# Side-chain changes at a nanobody interface with a DUF413 protein

The target is a DUF413 domain-containing protein from *Planctobacterium marinum*.

Target sequence: MQLEQGFVVAEPFRDQLNFPYGFGKSGDFSINEARLLATLGARLSKLEQGIVEPQNQVEEAFVDMCISMREPTTIVERLWRKYLRLTTTRRFHTLHGCSRVHSKDTGPTELVEEL

Starting nanobody (VHH), numbered sequentially along the chain: EVQLLESGGGLVQAGDSLRLSCAASGRTSNITSMGWFRQAPGKEREFVAAIRWIGGSTYYADSVKGRFTISRDNAKNTVYLQMNSLKPEDTAIYYCAALARLRDGDYGGVISLVYWGQGTQVTVSS

Modelled complex:
């Protein structure tokens, strides 16, 4: 079992919709952030959704951060929050850019609070 | 879109119990957990308790462990918060929250959504 930052390493993580050329070429992530996200994003998503059970205290703390919405305290926790903010903002921006409703600058009623 | 409807708040005496309910309706299939947050006058909103949809694991703030119990009825998409041994410091507006996480296929992005109820007042007098 391989660990990175205390997380079980799973399959590579990709987001071809929002980052078609990879995380490192987007300008949104440092080299280390892009590496960690590509290595861990699939595991983090599964842990958050409950598809897999946490295997250690680091993974348990990550799940707790997701559910309680507490402030992130580790590099991986901050990275996942950053990724979610970017993907959620892109969805929000796309809706605003395609709809006259967003020209009124209405706040989201169903969108994520900044985590 | 998900709508959350809270009920069960009220005014009680210290040591009493209350049971809050939160029913989710609408597009509930992507909910991964539901729970409760509270906000007292002059304070920031704080986590109280949550339950995961898959696996049913429960999570509690330290201040309520042993006194509050969260449970769910998946057939009704409803969570309950049993609040025992209530204290004046438990006085707050209690908000139901539902977390939804969406992934667009194996290679699509993860979208994070949080839905909030309107809140229900719980007041505990000494």

All structures and outcomes described here are computed predictions of the interface, not measurements.

## CDR3 and CDR1

The first step puts glutamine in place of Gly109, tyrosine in place of Leu113 and leucine in place of Val114, all in CDR3, and is predicted to make a far worse binder. Originally, the Gly109 backbone hydrogen-bonds to target Asp15, Leu113 grazes target Val112, and Val114 rests on target Met69. The variant cannot be placed reliably. Every swap adds bulk, so crowding is plausible. The starting design remains the current lead.

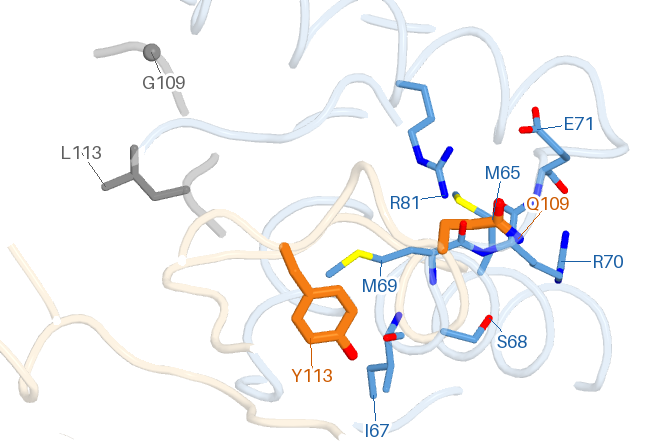
Glutamine in place of Gly109 and tyrosine in place of Leu113, laid onto the earlier pose with target Ile67, Met69 and Arg81 (old side chains gray, new ones orange, target residues blue). The close-ups each come from a single predicted structure, whose polar contacts are dashed; the text counts only contacts that most of the models share.

Should arginine go in place of Ser33 in CDR1 and isoleucine in place of Tyr115 in CDR3, predicted recognition deteriorates sharply. Ser33 only brushes target Ile67, and Tyr115 has no lasting contact. No dependable pose emerges, so the idea that a long, charged side chain fits poorly beside Ile67 remains an inference. Both swaps are dropped.

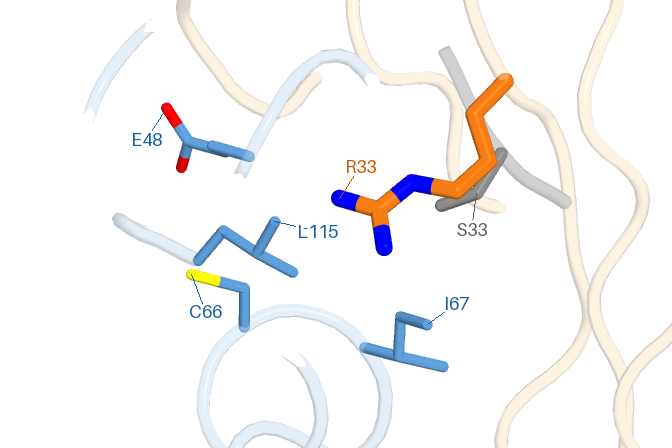
Arginine in place of Ser33, with target Glu48, Cys66 and Ile67.

For aspartate in place of Asn30 in CDR1 and arginine in place of Ser112 in CDR3, predicted binding stays about level. Position 30 makes no stable contact either way. Arg112 keeps the serine's packing on target Leu84 and adds a salt bridge to target Glu48, but lies near the like charge of target Arg81. Binder Asp104 pairs with target Arg91, while binder Arg103 and Tyr107 lose their packing on target Phe13 and Arg14. Gains and losses may cancel, and the current lead stands.

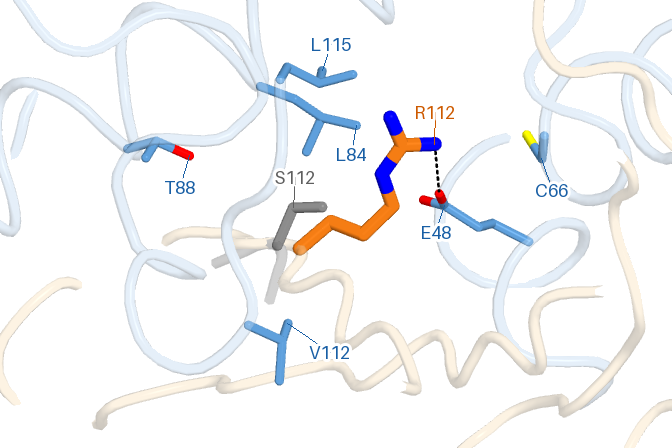
Arginine in place of Ser112, with target Glu48, Leu84 and Thr88.

## CDR2 and the middle of CDR3

With glycine in place of Arg52 and threonine in place of Tyr59, both in CDR2, the binder is predicted to fall far behind the current lead. Both original residues cover target Val63 and Ile67, and Arg52 also hydrogen-bonds to the backbone of target Leu47. The variant finds no convincing pose and is discarded. Shortening both side chains probably uncovers this hydrophobic patch.

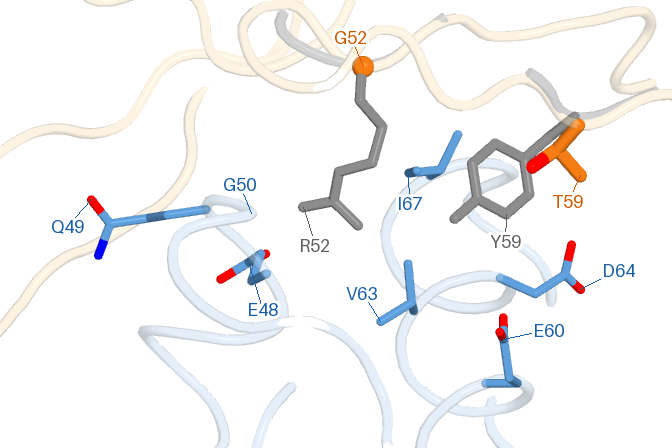
Glycine in place of Arg52 and threonine in place of Tyr59, laid onto the earlier pose with target Val63, Asp64 and Ile67.

Arginine in place of Tyr107 and phenylalanine in place of Tyr115, both in CDR3, make for an essentially unchanged binder in the prediction. Position 107 stops packing on target Arg14 but keeps its backbone hydrogen bond to target Gln16, which needs no particular side chain. Position 115 still has no steady partner. Neither tyrosine appears essential, and the swaps are not kept.

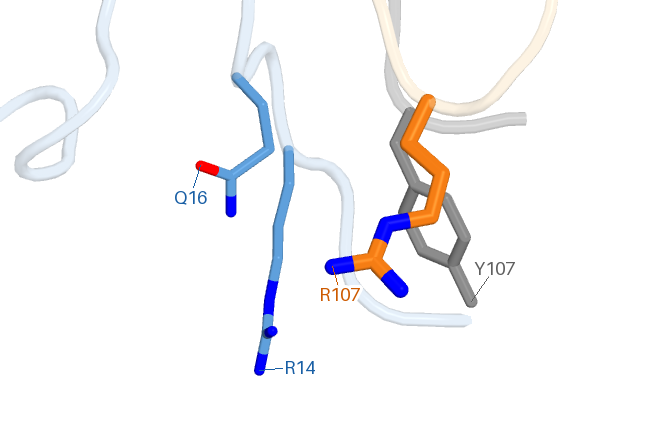
Arginine in place of Tyr107, with target Arg14 and Gln16.

Should leucine go in place of Thr32 in CDR1, serine in place of Tyr59 in CDR2 and glutamate in place of Asp104 in CDR3, recognition is expected to deteriorate. Leu32 adds target Glu48 to the existing Gln49 contact, and Glu104 settles against target Arg91, which the aspartate only skims. Ser59 hydrogen-bonds to target Asp64 and retains Ile67 but gives up Val63.

The pose also shifts. Binder Ser33 and Ala50 move onto target Ile67, while binder Phe37, Phe47 and Leu99 lose target Ser68, Ile67 and Met69, respectively. The new contacts seem not to repay this lost packing, and the variant is set aside.

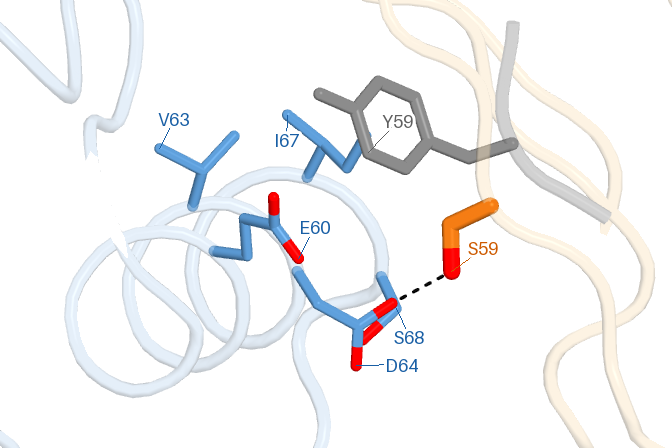
Serine in place of Tyr59, with target Val63, Asp64 and Ile67.

For serine in place of Arg103, threonine in place of Tyr107 and arginine in place of Ser112, all in CDR3, predicted binding goes up. Ser103 gives up the arginine's contacts with target Phe13 and Arg14, and Thr107 only grazes target Arg14 and Leu17. Arg112 packs on target Leu84 and Leu115 and forms a salt bridge with target Glu48, despite nearby Arg81. Binder Arg101 leaves Glu48 and hydrogen-bonds to target Ser45, while binder Leu99 gains target Ile67.

Arg112 brought no net gain alongside Asp30, so the benefit may depend on the smaller residues at 103 and 107 letting the loop resettle. This variant becomes the current lead.

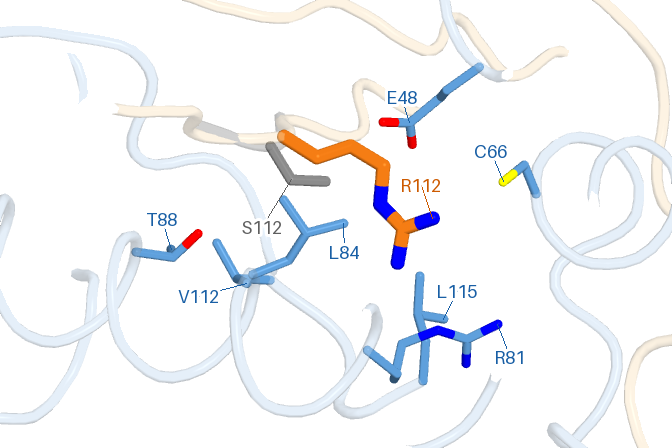
Arginine in place of Ser112, with target Glu48, Arg81, Leu84 and Leu115.

With glycine in place of Arg52 and valine in place of Tyr59, the binder is predicted to underperform the current lead by a wide margin. The original CDR2 pair still covers target Val63 and Ile67, and without it there is again no reliable pose. Valine is more hydrophobic than threonine but no longer, which suggests that reach matters here. The two positions cannot be judged separately, and both swaps are dropped.

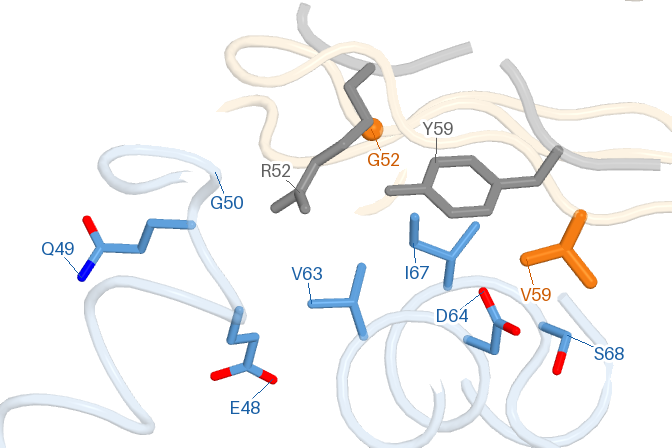
Glycine in place of Arg52 and valine in place of Tyr59, with target Val63, Asp64 and Ile67.

## Around the target's Glu48 and Ile67

Valine in place of Leu99 and glycine in place of Arg112, both in CDR3, make for a worse predicted binder. The shorter Val99 loses target Ile67 and scarcely reaches Met69. Gly112 hydrogen-bonds through its backbone to target Thr88 but has no side chain for Glu48 or Leu84. Binder Arg101 recovers its salt bridge to Glu48, yet binder Val110 loses its packing on target Trp80 and Tyr83. Thinner hydrophobic contact is a likely cause, and the current lead stays.

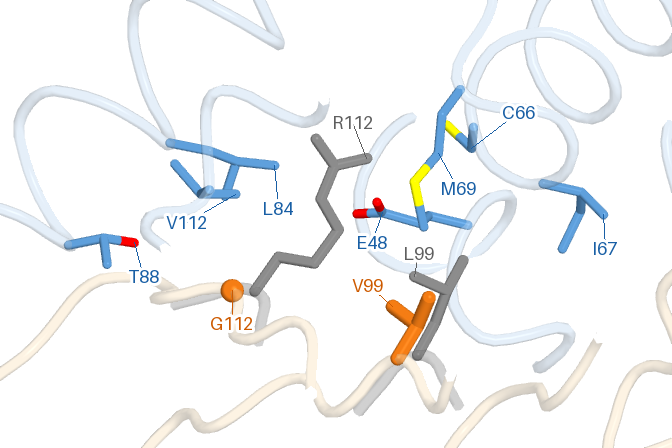
Glycine in place of Arg112 and valine in place of Leu99, with target Glu48, Ile67, Met69 and Leu84.

Should tyrosine go in place of Ala50 in CDR2 and histidine in place of Arg112 in CDR3, modelled recognition deteriorates severely. Ala50 lies at the edge of target Ile67, where a large ring may not fit. Histidine, shorter and mostly uncharged, is a poor substitute in the salt bridge to target Glu48. No trustworthy pose is available to test either idea, and neither swap is retained.

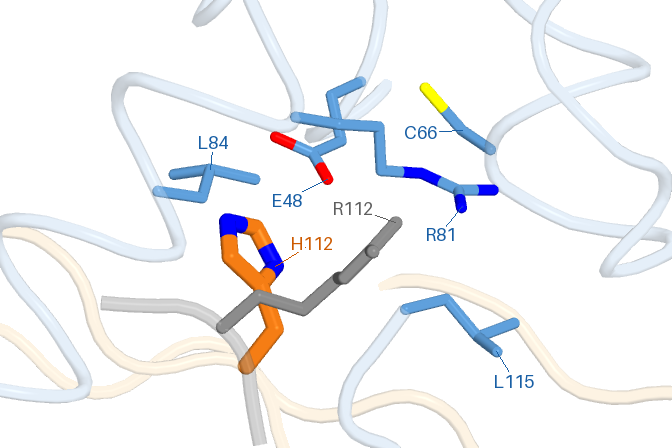
Histidine in place of Arg112, with target Glu48, Arg81 and Leu84.

For arginine in place of Ser57 in CDR2 and methionine in place of Arg101 in CDR3, computed binding goes up. Where the serine has no stable partner, Arg57 forms a salt bridge with target Glu60. Met101 trades hydrogen bonds to target Ser45 and Gln49 for packing along Glu48 and Gln49. With binder Arg112 already pairing with Glu48, a flexible, uncharged neighbour may suit this site. Binder Thr32 returns to Gln49, though binder Val110 slips off target Leu84. Either swap could be responsible, and both enter the current lead.

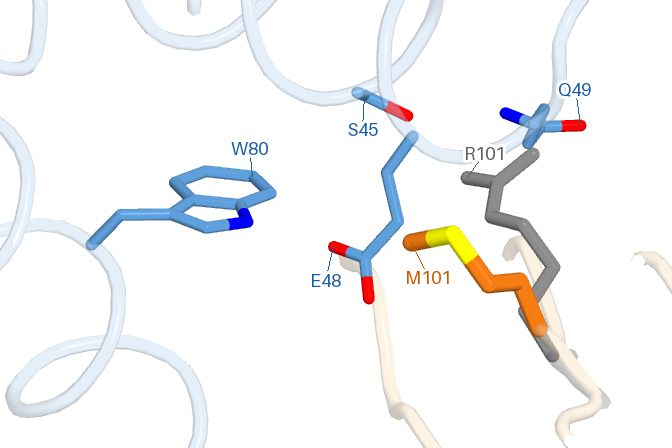
Methionine in place of Arg101, with target Ser45, Glu48 and Gln49.

With isoleucine in place of Thr32 in CDR1, glutamate in place of Ile54 in CDR2 and aspartate in place of Gly108 in CDR3, the binder roughly matches the current lead in the prediction. Ile32 extends the target Gln49 contact to Glu48, and position 54 still only skims target Gln49 and Gly50. Asp108 meets target Phe13, whereas the glycine brushes Arg14 and Asp15. Binder Asp104 gains a hydrogen bond to target Asn18 but approaches the like charge of Asp15. These positions appear tolerant, and the swaps are left behind.

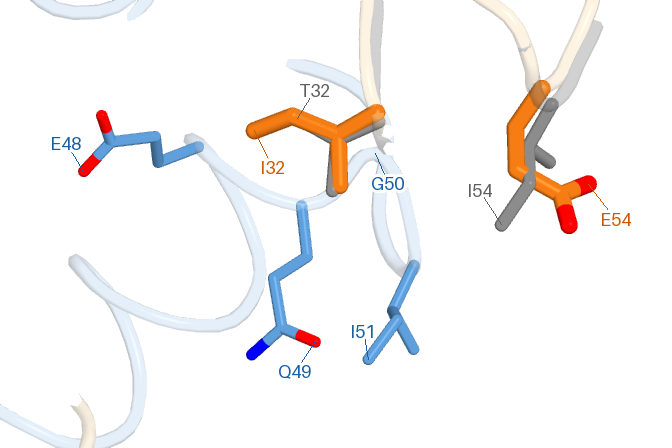
Isoleucine in place of Thr32 and glutamate in place of Ile54, with target Glu48, Gln49 and Gly50.

## The CDR3 and CDR2 contact surfaces

Isoleucine in place of Gly109 and threonine in place of Ile111, both in CDR3, make for a worse binder in the model. Ile109 packs on target Asp15 and Leu17, where the glycine makes only glancing contact. Thr111 keeps target Arg91 but loses Thr87. Between them, binder Val110 loses its backbone hydrogen bond to target Tyr83, suggesting that the swaps unsettle this stretch of loop. They are not kept.

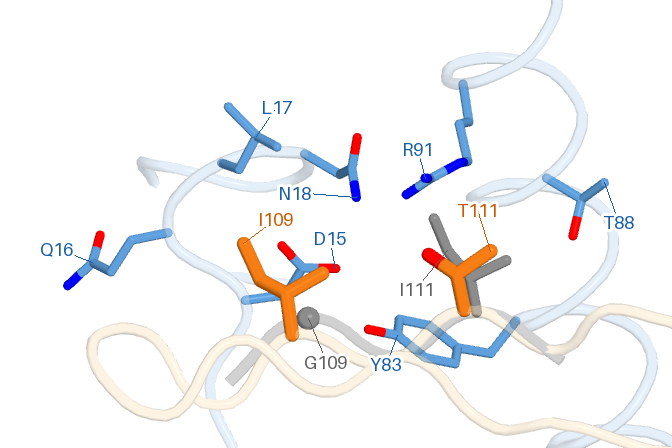
Threonine in place of Ile111 and isoleucine in place of Gly109, with target Asp15, Leu17, Tyr83 and Arg91.

Should tyrosine go in place of Arg112 and phenylalanine in place of Tyr115, both in CDR3, predicted recognition deteriorates. Tyr112 still packs on target Glu48 and Leu84 and removes the like charge beside Arg81, but forfeits the salt bridge. Binder Leu99 loses target Ile67, although framework Arg45 pairs with target Glu113. Phe115 has no steady contact and appeared harmless earlier, so losing the arginine is the likelier cause. The current lead holds.

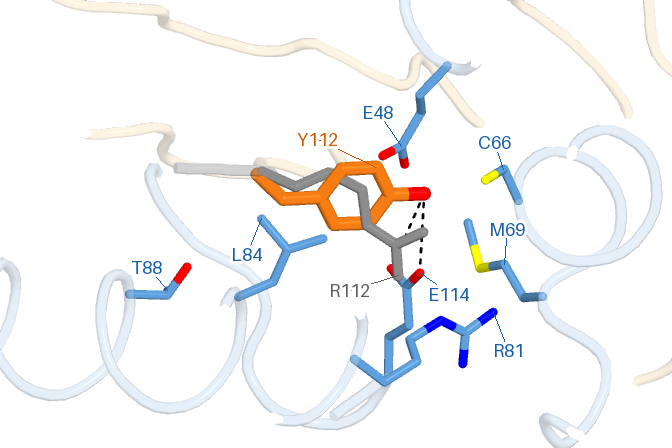
Tyrosine in place of Arg112, with target Glu48, Arg81 and Leu84.

For isoleucine in place of Leu99 and alanine in place of Gly109, both in CDR3, predicted binding goes up. Ile99 keeps target Met69 but releases Ile67, so its contacts do not explain the gain. Ala109 packs on target Leu17, which the glycine does not. A methyl group may supply this contact and stiffen the loop without the bulk of the glutamine or isoleucine tried earlier. The swaps are not tested apart, and both join the current lead.

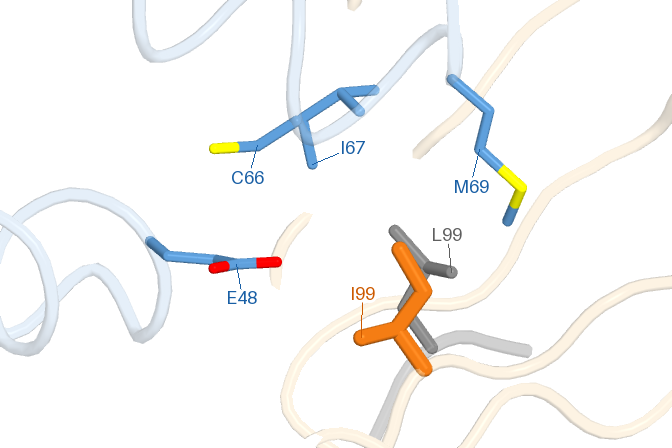
Isoleucine in place of Leu99, with target Ile67 and Met69.

With proline in place of Val110 and serine in place of Ile111, both in CDR3, the binder is expected to trail the current lead by far. Pro110 still packs among target Phe13, Trp80 and Leu84, but the backbone hydrogen bond to Tyr83 disappears, consistent with proline's lack of an amide hydrogen. Ser111 hydrogen-bonds to target Arg91 but loses Thr87. Binder Thr107, Ala109 and Phe47 also lose contacts with target Gln16, Leu17 and Ile67, respectively. The disturbance seems to spread along the interface, and the variant is discarded.

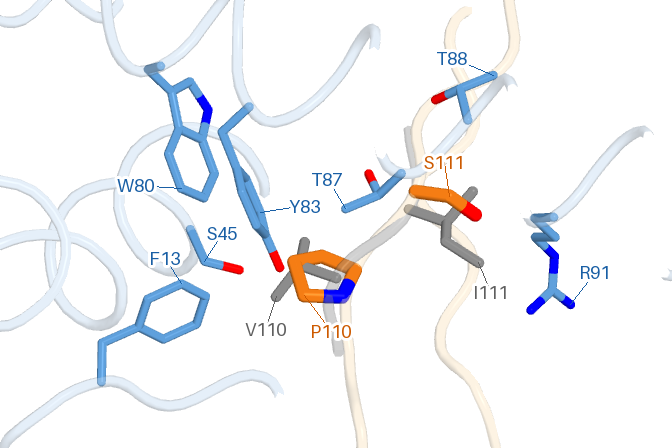
Proline in place of Val110 and serine in place of Ile111, with target Phe13, Trp80, Tyr83, Thr87 and Arg91.

Leucine in place of Arg52 and lysine in place of Gly55, both in CDR2, leave predicted binding about the same. Leu52 keeps target Ile67 but cannot make the arginine's hydrogen bonds to the backbone of Leu47 and Glu48. Lys55 reaches the backbone of target Ile51 from a previously unengaged position, which may compensate. Set beside the glycine variants, this suggests that covering Ile67 matters more than charge at position 52. The current lead is retained.

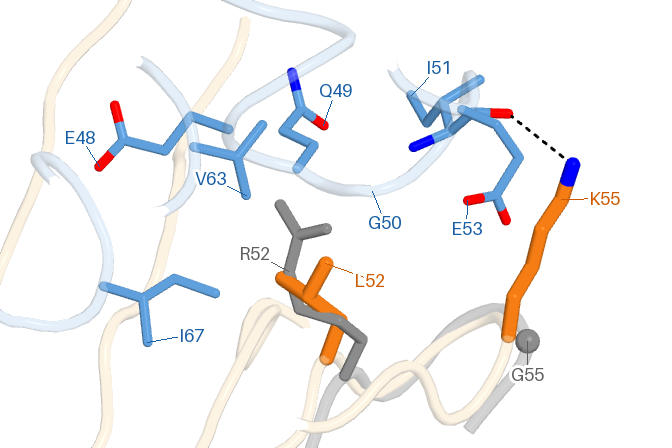
Leucine in place of Arg52 and lysine in place of Gly55, with target Glu48, Ile51 and Ile67.

## What the target asks of a binder

The best design overall carries Arg57, Ile99, Met101, Ser103, Thr107, Ala109 and Arg112. It is predicted to bind far better than the starting nanobody, and its interface is modelled with confidence.

Final sequence: EVQLLESGGGLVQAGDSLRLSCAASGRTSNITSMGWFRQAPGKEREFVAAIRWIGGRTYYADSVKGRFTISRDNAKNTVYLQMNSLKPEDTAIYYCAAIAMLSDGDTGAVIRLVYWGQGTQVTVSS

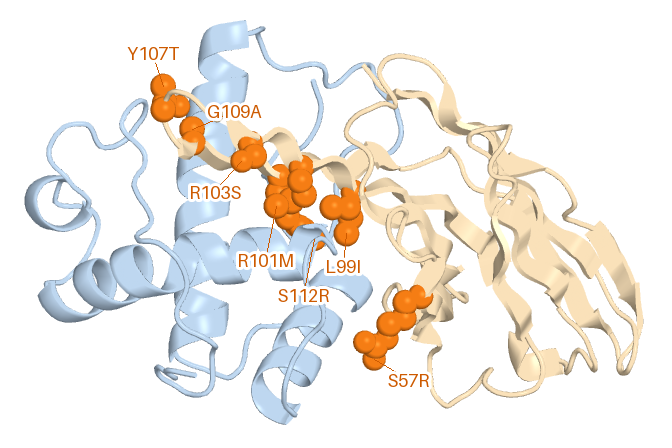
The final complex, with the target pale blue, the binder pale orange and the side chains that differ from the start as orange spheres.

The predictions favor broad hydrophobic cover of the target's Val63, Ile67, Ser68 and Met69. The binder supplies it through framework Phe37, Phe47 and Trp116, a substantial side chain at 52, Tyr59, Ile99 and Val114. A further anchor is Val110, which packs among target Phe13, Trp80 and Leu84 and hydrogen-bonds through its backbone to Tyr83 and Thr87. It is best flanked by a small alanine against target Leu17 and an isoleucine against Thr87, Thr88 and Arg91.

They also favor positive charge facing acidic target residues, with Arg112 at Glu48 and Arg57 at Glu53 and Glu60. Uncharged Met101 along target Glu48 and Gln49 and small polar residues at 103 and 107 accompany these arginines.

The changes to avoid, mostly inferred from combined swaps, are shortening 52 and 59 together, adding large side chains at 33, 50 or 109, placing proline at 110 or a small polar residue at 111, and giving up Arg112. New polar contacts seldom improve predicted binding when they come at the expense of the hydrophobic packing or the backbone hydrogen bonds around position 110.